# Designing a minibinder for a Paenibacillus DUF3052 protein

The surface covered by this binder is a stretch of beta strands with nonpolar side chains, bordered by lysines and arginines. It belongs to a DUF3052 domain-containing protein from Paenibacillus, and the sequence shown may be just one domain. Every structure and outcome here comes from computation, with no affinities measured.

Target sequence: MNAALVNKLRLSLDMRALILEPPSEEYLEELSISGEAVAYDAKLAGTYGFVLLFAASIADLNEHAPIVMEAAADDAMIWICYPKGTSNIKSDLNRDRGWNVLKAAGWEGVALVSLDDTWTAMRFRSPIKPKSSKRPAKKKAGSAPVKEQPPADKQD

Starting binder: SIERMKRRFFRKIRRIYRRKRRKLGRRERRELRRAYRILVEEAEEQFKYGTDEEDLEMMEDFALGPFP

A model of the two together, with the target as the first chain:
Amino acid sequence: MNAALVNKLRLSLDMRALILEPPSEEYLEELSISGEAVAYDAKLAGTYGFVLLFAASIADLNEHAPIVMEAAADDAMIWICYPKGTSNIKSDLNRDRGWNVLKAAGWEGVALVSLDDTWTAMRFRSPIKPKSSKRPAKKKAGSAPVKEQPPADKQD
Amino acid sequence: SIERMKRRFFRKIRRIYRRKRRKLGRRERRELRRAYRILVEEAEEQFKYGTDEEDLEMMEDFALGPFP
Repeated sequence: MNAALVNKLRLSLDMRALILEPPSEEYLEELSISGEAVAYDAKLAGTYGFVLLFAASIADLNEHAPIVMEAAADDAMIWICYPKGTSNIKSDLNRDRGWNVLKAAGWEGVALVSLDDTWTAMRFRSPIKPKSSKRPAKKKAGSAPVKEQPPADKQD
Repeated sequence: SIERMKRRFFRKIRRIYRRKRRKLGRRERRELRRAYRILVEEAEEQFKYGTDEEDLEMMEDFALGPFP
């Protein structure tokens, strides 16, 4: 396990993780992630709190981005890794180019960190979803977080 | 030190933001300000989880590129 990398990627034990296209099992070992995490379960769509994709090219990104976007929970920690220009992997994907599939869906690249000598990870935020017919389960009348008990009822 | 590098980072991206803003109309400035605010918020959050000098350099270069 590489605790510094786990912390840098904001991975926690309570997250359901999905790791797509890891270049080797070493990356799972460094993050202490089970091999089960490489298999997307569509029944769990929208519940993955941590999603990490390795994309060696624009073609790889275009192929897997739909799964990333479907799998991710609303507040998921999303990282998409691409090869560093100094690596042995020649790639048409870089910081500035290749991200249209995500951008067209309203996803935004918001941060970069180094994974290792080969890979840079870009963090993405998903778009804010329209709220017309579905409500996130944020607090409302009657579902407030526990601010403790006001008397359970008011006096009037 | 990493703290001095963080302060330099925020000063640098603010300067980039001001420079880009001057060339824009009202709607574009609003979009740029939103992008700038997100970048600052994400950087502040990322710094809590550990960053190194390479990470800071990459984030500075990210700010120089086209904002979304």

The 68-residue binder meets the target through helix 2, helix 3 and the loop between them. Each design is compared with the parent sequence, the best so far, which changes only where stated. Substituted residues belong to the binder.

## Design 1: E42->K

E42, in helix 2, forms salt bridges with target R10, R123 and R125 and rests against V110. Does predicted binding rise after E42->K?

Result: No, it falls sharply. The binder shifts, and K42 hydrogen-bonds to the target's V110 backbone. Binder E45 pairs with R10, but R34, I38 and E41 lose contacts. The arginines probably repel the new positive charge.

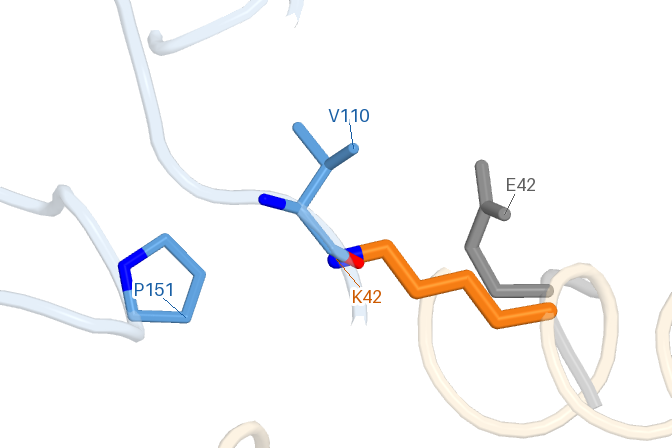
E42->K near target V110 and P151, with the old side chain gray, the new one orange and target residues blue. Here and below, any dashes link polar atoms that lie close in one sampled model; a bond that most other predictions lack is treated as absent in the text.

## Design 2: D52->E

Loop residue D52 forms a salt bridge with target K8. Is modelled binding preserved with D52->E?

Result: No, it is greatly reduced, and the binder cannot be placed reliably. Glutamate keeps the charge and adds only a methylene group, so the cause is unclear.

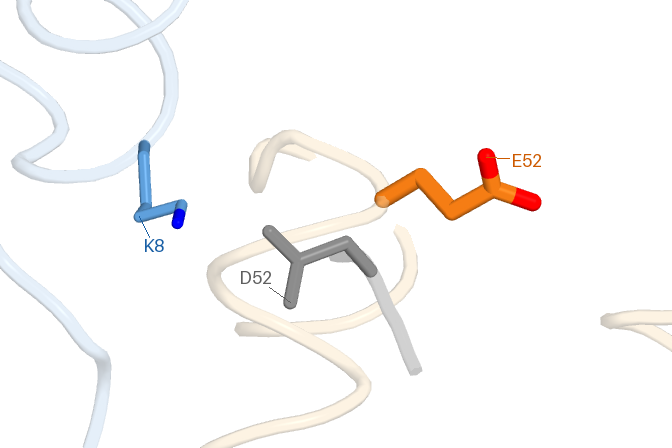
D52->E beside target K8.

## Design 3: E42->A

Alanine removes the carboxylate that pairs with the target's arginines. Would you classify E42->A as affinity-enhancing, affinity-reducing or neutral?

Result: Affinity-reducing, by prediction. A42 still touches target V110 but forms no salt bridges. This suggests that the acid contributes in its own right.

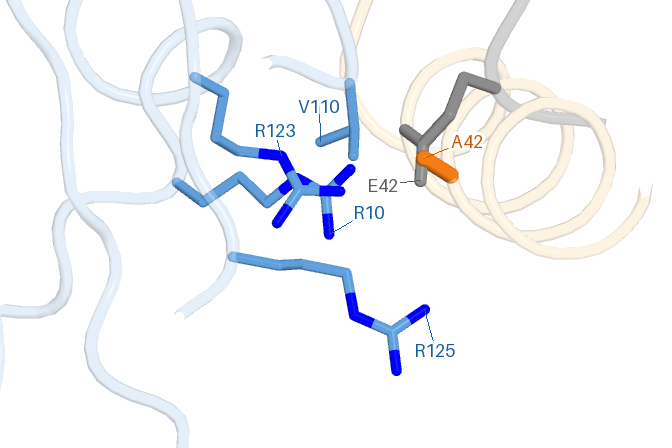
E42->A with target R10, V110, R123 and R125.

## Design 4: L39->N + Q46->E

In helix 2, L39 grazes target V110. Q46 hydrogen-bonds to target R10 and the K8 backbone and lies against V113. Might L39->N + Q46->E be expected to bind more poorly?

Result: Yes, much poorer binding is expected. The binder moves, and N39 makes no lasting contact. E46 pairs with target R10 and R123 and touches A111, so new salt bridges do not guarantee a gain. Either substitution could be responsible.

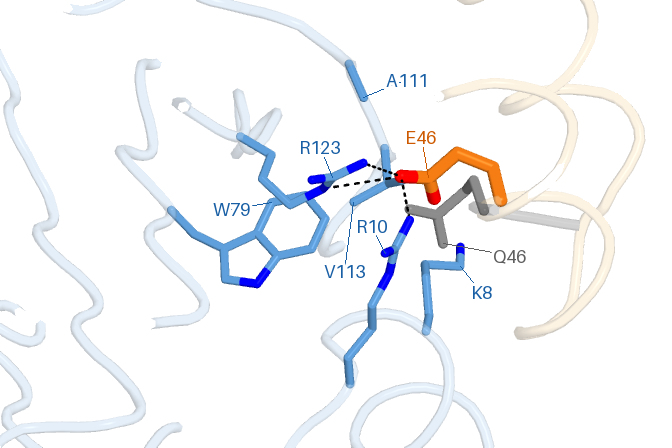
Q46->E with target K8, R10, W79, A111, V113 and R123.

## Design 5: D61->P

D61, in helix 3, hydrogen-bonds through its backbone to target R95. Is D61->P worth making?

Result: Not for binding, as little change is expected. P61 leans on R95 in a shifted pose. Binder Q46 loses its hydrogen bonds, while F67 and P68 reach target G109, V110 and W99. These changes may cancel out.

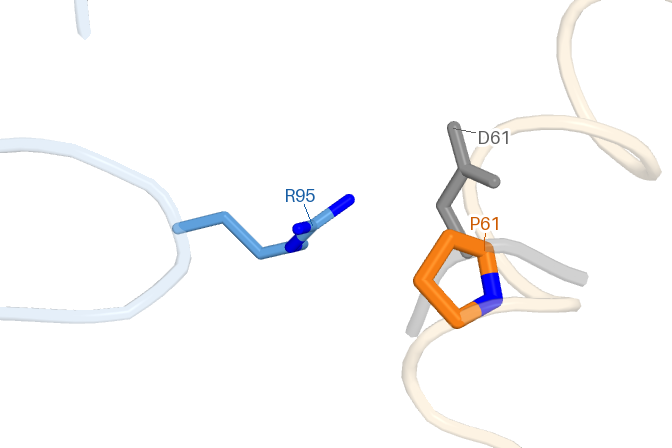
D61->P beside target R95.

## Design 6: D55->K

D55, in helix 3, pairs with target K8, touches V113 and hydrogen-bonds to the S114 backbone. Does computed binding rise after D55->K?

Result: No, it falls steeply, leaving no dependable pose. Lysine probably repels K8, and it cannot accept the backbone hydrogen bond.

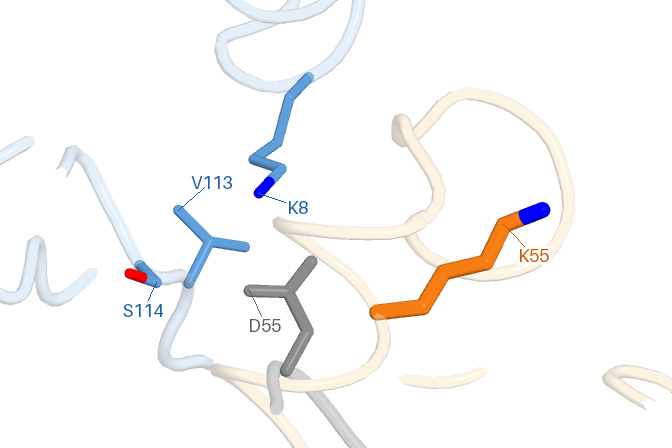
D55->K with target K8, V113 and S114.

## Design 7: D61->L

Leucine makes position 61 nonpolar, where the backbone bonds to target R95. Is predicted binding preserved with D61->L?

Result: No, it is reduced, although the hydrogen bond survives. The contacts do not explain this, and lost charge alone is an unlikely answer because proline is tolerated.

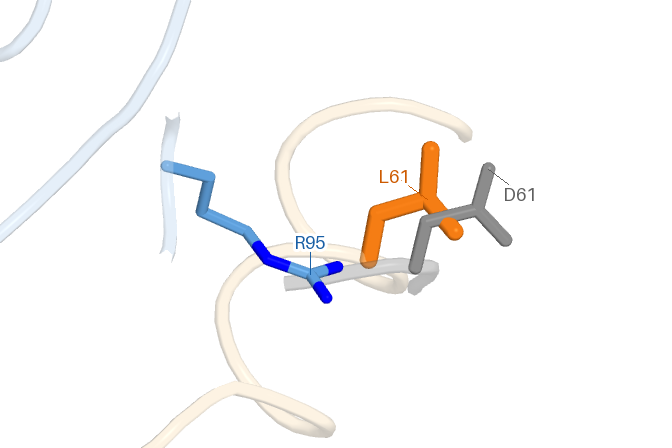
D61->L beside target R95.

## Design 8: Q46->L

Q46 contacts target K8, R10 and V113, and leucine offers similar bulk without the amide. Is Q46->L affinity-enhancing, affinity-reducing or neutral?

Result: Affinity-enhancing in the model, and this becomes the parent sequence. L46 only brushes R10 and V113, so the hydrogen bonds appear dispensable. Leucine may favor the helix or cost less to shield from water, but the contacts alone do not account for the gain.

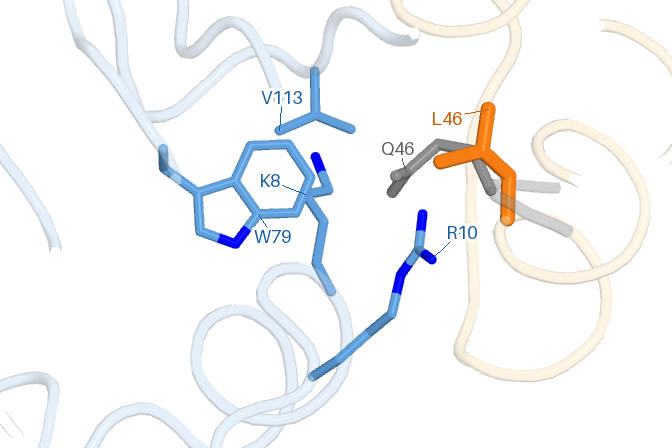
Q46->L with target K8, R10, W79 and V113.

## Design 9: E45->K

E45, in helix 2, lies against target R10. Might E45->K be expected to bind more poorly?

Result: No, it should bind better, and K45 joins L46 in the parent sequence. K45 still rests on R10 despite their like charges, and binder E42 loses its salt bridge to R125. Neither observation explains the improvement. One possibility is that lysine relieves repulsion among the binder's own glutamates.

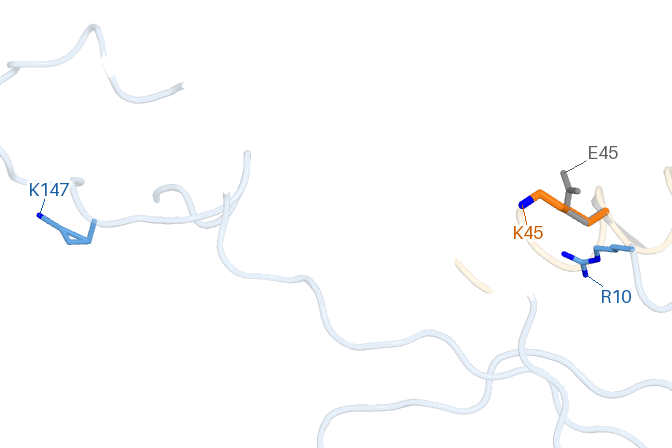
E45->K with target R10 and K147.

## Design 10: G50->T + M58->L

Loop residue G50 makes slight contact with target K8. M58, in helix 3, covers target L112, V113, S114 and T120. Is G50->T + M58->L worth making?

Result: Probably not, since binding is predicted to fall. T50 presses against K8, and L58 keeps methionine's partners. Elsewhere, some contacts form while binder E42 leaves A111 and F62 leaves M122. Reduced loop flexibility or leucine's branched shape could be the cost, but the pair cannot be separated.

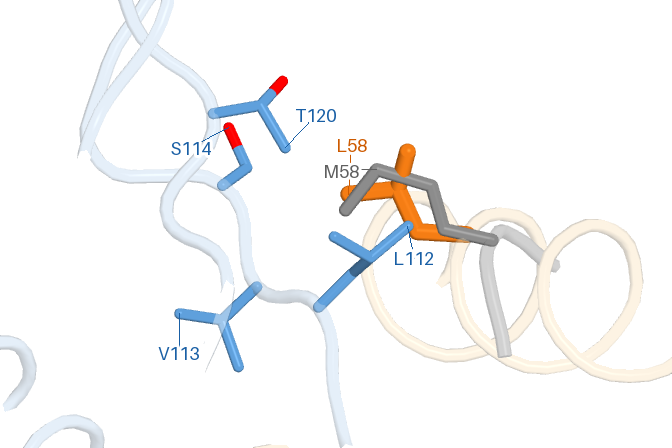
M58->L with target L112, V113, S114 and T120.

## Design 11: Y49->F

Y49, in helix 2, sits against target R10. Does modelled binding rise after Y49->F?

Result: No, it stays about flat. F49 keeps the contact, suggesting that the hydroxyl adds little.

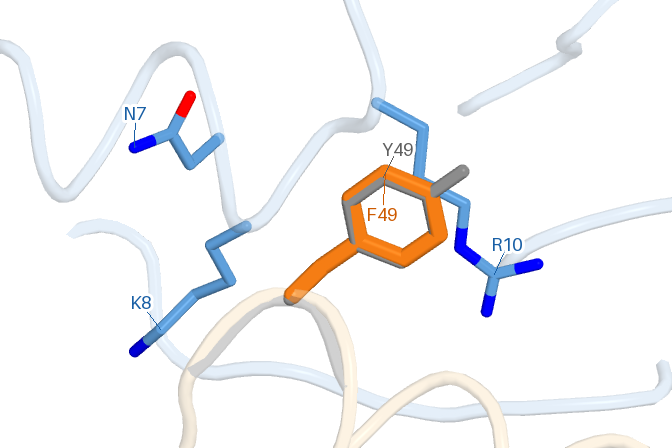
Y49->F with target N7, K8 and R10.

## Design 12: E42->W

E42 now pairs with target R10 and R123 and also touches V110 and A111. Is predicted binding preserved with E42->W?

Result: No, it is much reduced. W42 lies against R10, A111 and R123. Aromatic rings can interact well with arginine, but here that apparently cannot replace the salt bridges.

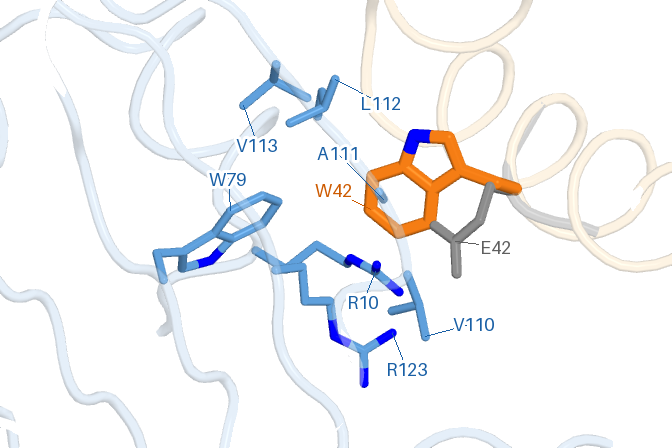
E42->W with target R10, V110, A111 and R123 among the surrounding residues.

## Design 13: D52->W

Tryptophan replaces the small loop acid that pairs with target K8. Is D52->W affinity-enhancing, affinity-reducing or neutral?

Result: Strongly affinity-reducing, by prediction, with no trustworthy pose. Lost charge may contribute, but glutamate also fares badly in design 2, so the loop may be sensitive to size or shape.

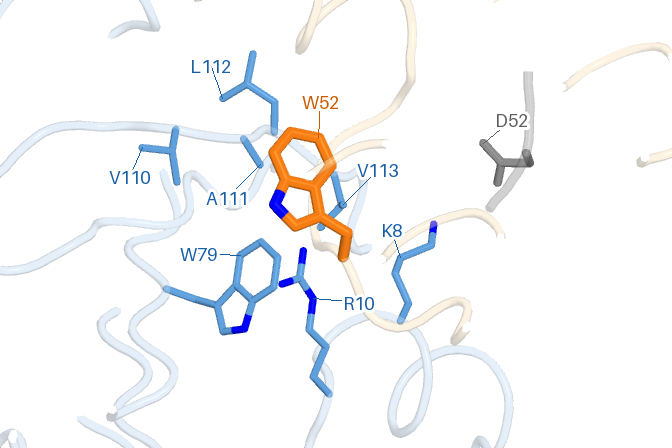
D52->W with target K8, R10 and neighboring residues.

## Design 14: E42->I

E42 touches nonpolar target V110 and A111 as well as the arginines, and isoleucine is purely nonpolar. Might E42->I be expected to bind more poorly?

Result: Yes, far poorer binding is expected. I42 keeps only the A111 contact, and binder E54 no longer rests on S114. The missing carboxylate is again the likely cause.

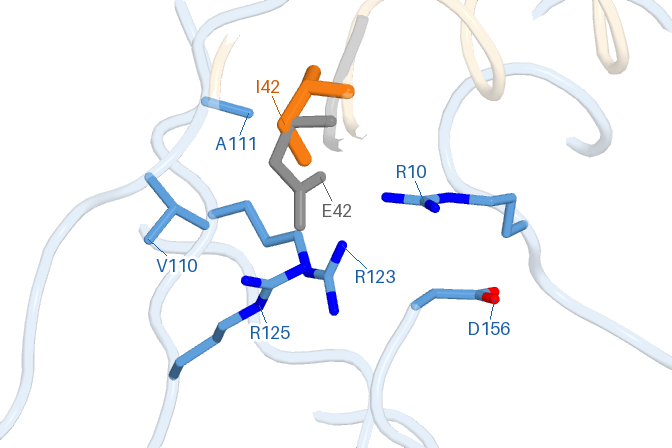
E42->I with target R10, V110, A111, R123 and R125.

## Design 15: Y49->V

Valine removes the ring that lies against target R10. Is Y49->V worth making?

Result: Probably not, as a large loss of binding is predicted. The binder shifts, V49 touches target N7 instead, and binder D52 loses its salt bridge to K8. New packing by L46, D55 and M59 does not compensate. Since phenylalanine is tolerated, the ring seems to be what matters.

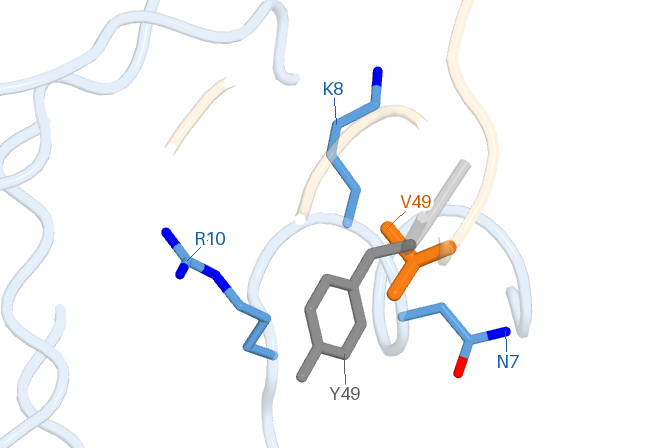
Y49->V with target N7, K8 and R10.

## Design 16: E42->Y

Tyrosine offers a ring and a hydroxyl in place of the acid bridging target R10 and R123. Does computed binding rise after E42->Y?

Result: No, it drops sharply. In an altered pose, Y42 hydrogen-bonds to the target's K8 backbone and touches R10, W79, A111 and V113. Even this broad contact seems a poor substitute for negative charge.

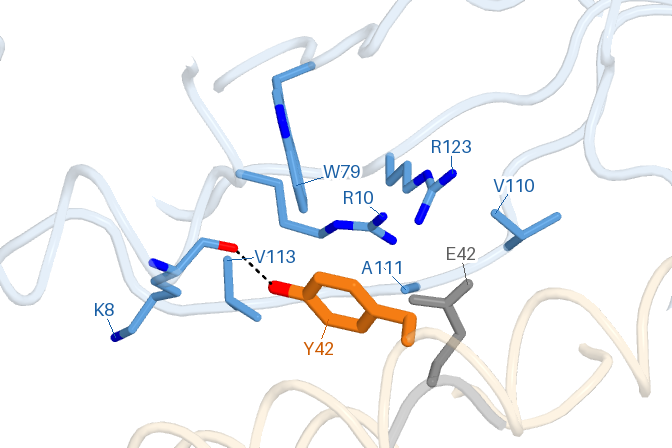
E42->Y with target K8, R10, W79, A111 and V113 among its neighbors.

## Design 17: D52->E + F62->Y

D52 pairs with target K8. F62, in helix 3, covers target R95, G109 through L112, and M122. Is predicted binding preserved with D52->E + F62->Y?

Result: Preserved and improved, so both substitutions are kept. E52 retains the K8 salt bridge. Y62 gives up V110 and A111, keeps its other partners and hydrogen-bonds to the G109 backbone. That bond may help, but F62->Y is never tested alone. D52->E fares badly by itself in an earlier parent sequence, so its effect appears to depend on context.

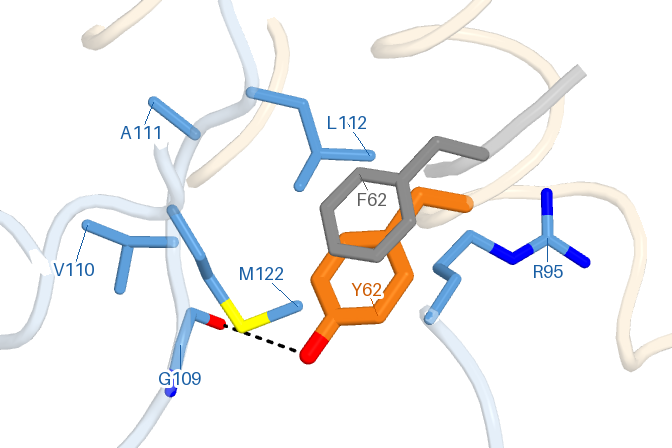
F62->Y with target R95, G109, V110, A111, L112 and M122.

## The final binder

Design 17 is the best overall, carrying E45->K + Q46->L + D52->E + F62->Y. It has a confidently modelled interface and is predicted to bind far better than the starting binder.

Final binder: SIERMKRRFFRKIRRIYRRKRRKLGRRERRELRRAYRILVEEAEKLFKYGTEEEDLEMMEDYALGPFP

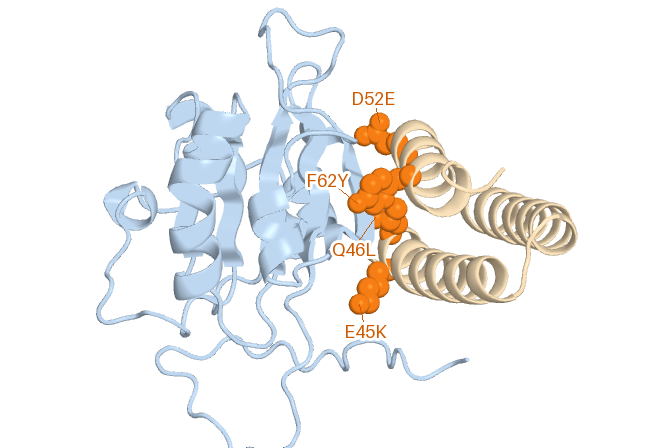
The whole final complex, with the target pale blue, the binder pale orange and the substituted side chains as orange spheres.

## What this target wants from a binder

The predictions favor well-placed acids facing the target's positive border. Binder E42 pairs with target R10 and R123, and every replacement tried does worse. Binder D55 and an acid at 52 engage target K8, although the choice of aspartate or glutamate at 52 appears to depend on the surrounding sequence.

Across the target's strands, the favored binder places I38 on V110, M58 on L112, V113, S114 and T120, and Y62 on G109, L112 and M122. Position 49 calls for an aromatic ring against target R10. Leucine is preferred over glutamine at 46, and lysine over glutamate at 45, so not every position near an arginine needs an acid.

The predictions argue against replacing E42, and against lysine at 55, tryptophan at 52, valine at 49 and leucine at 61. L39->N + Q46->E and G50->T + M58->L are disfavored as pairs, with their individual effects unknown.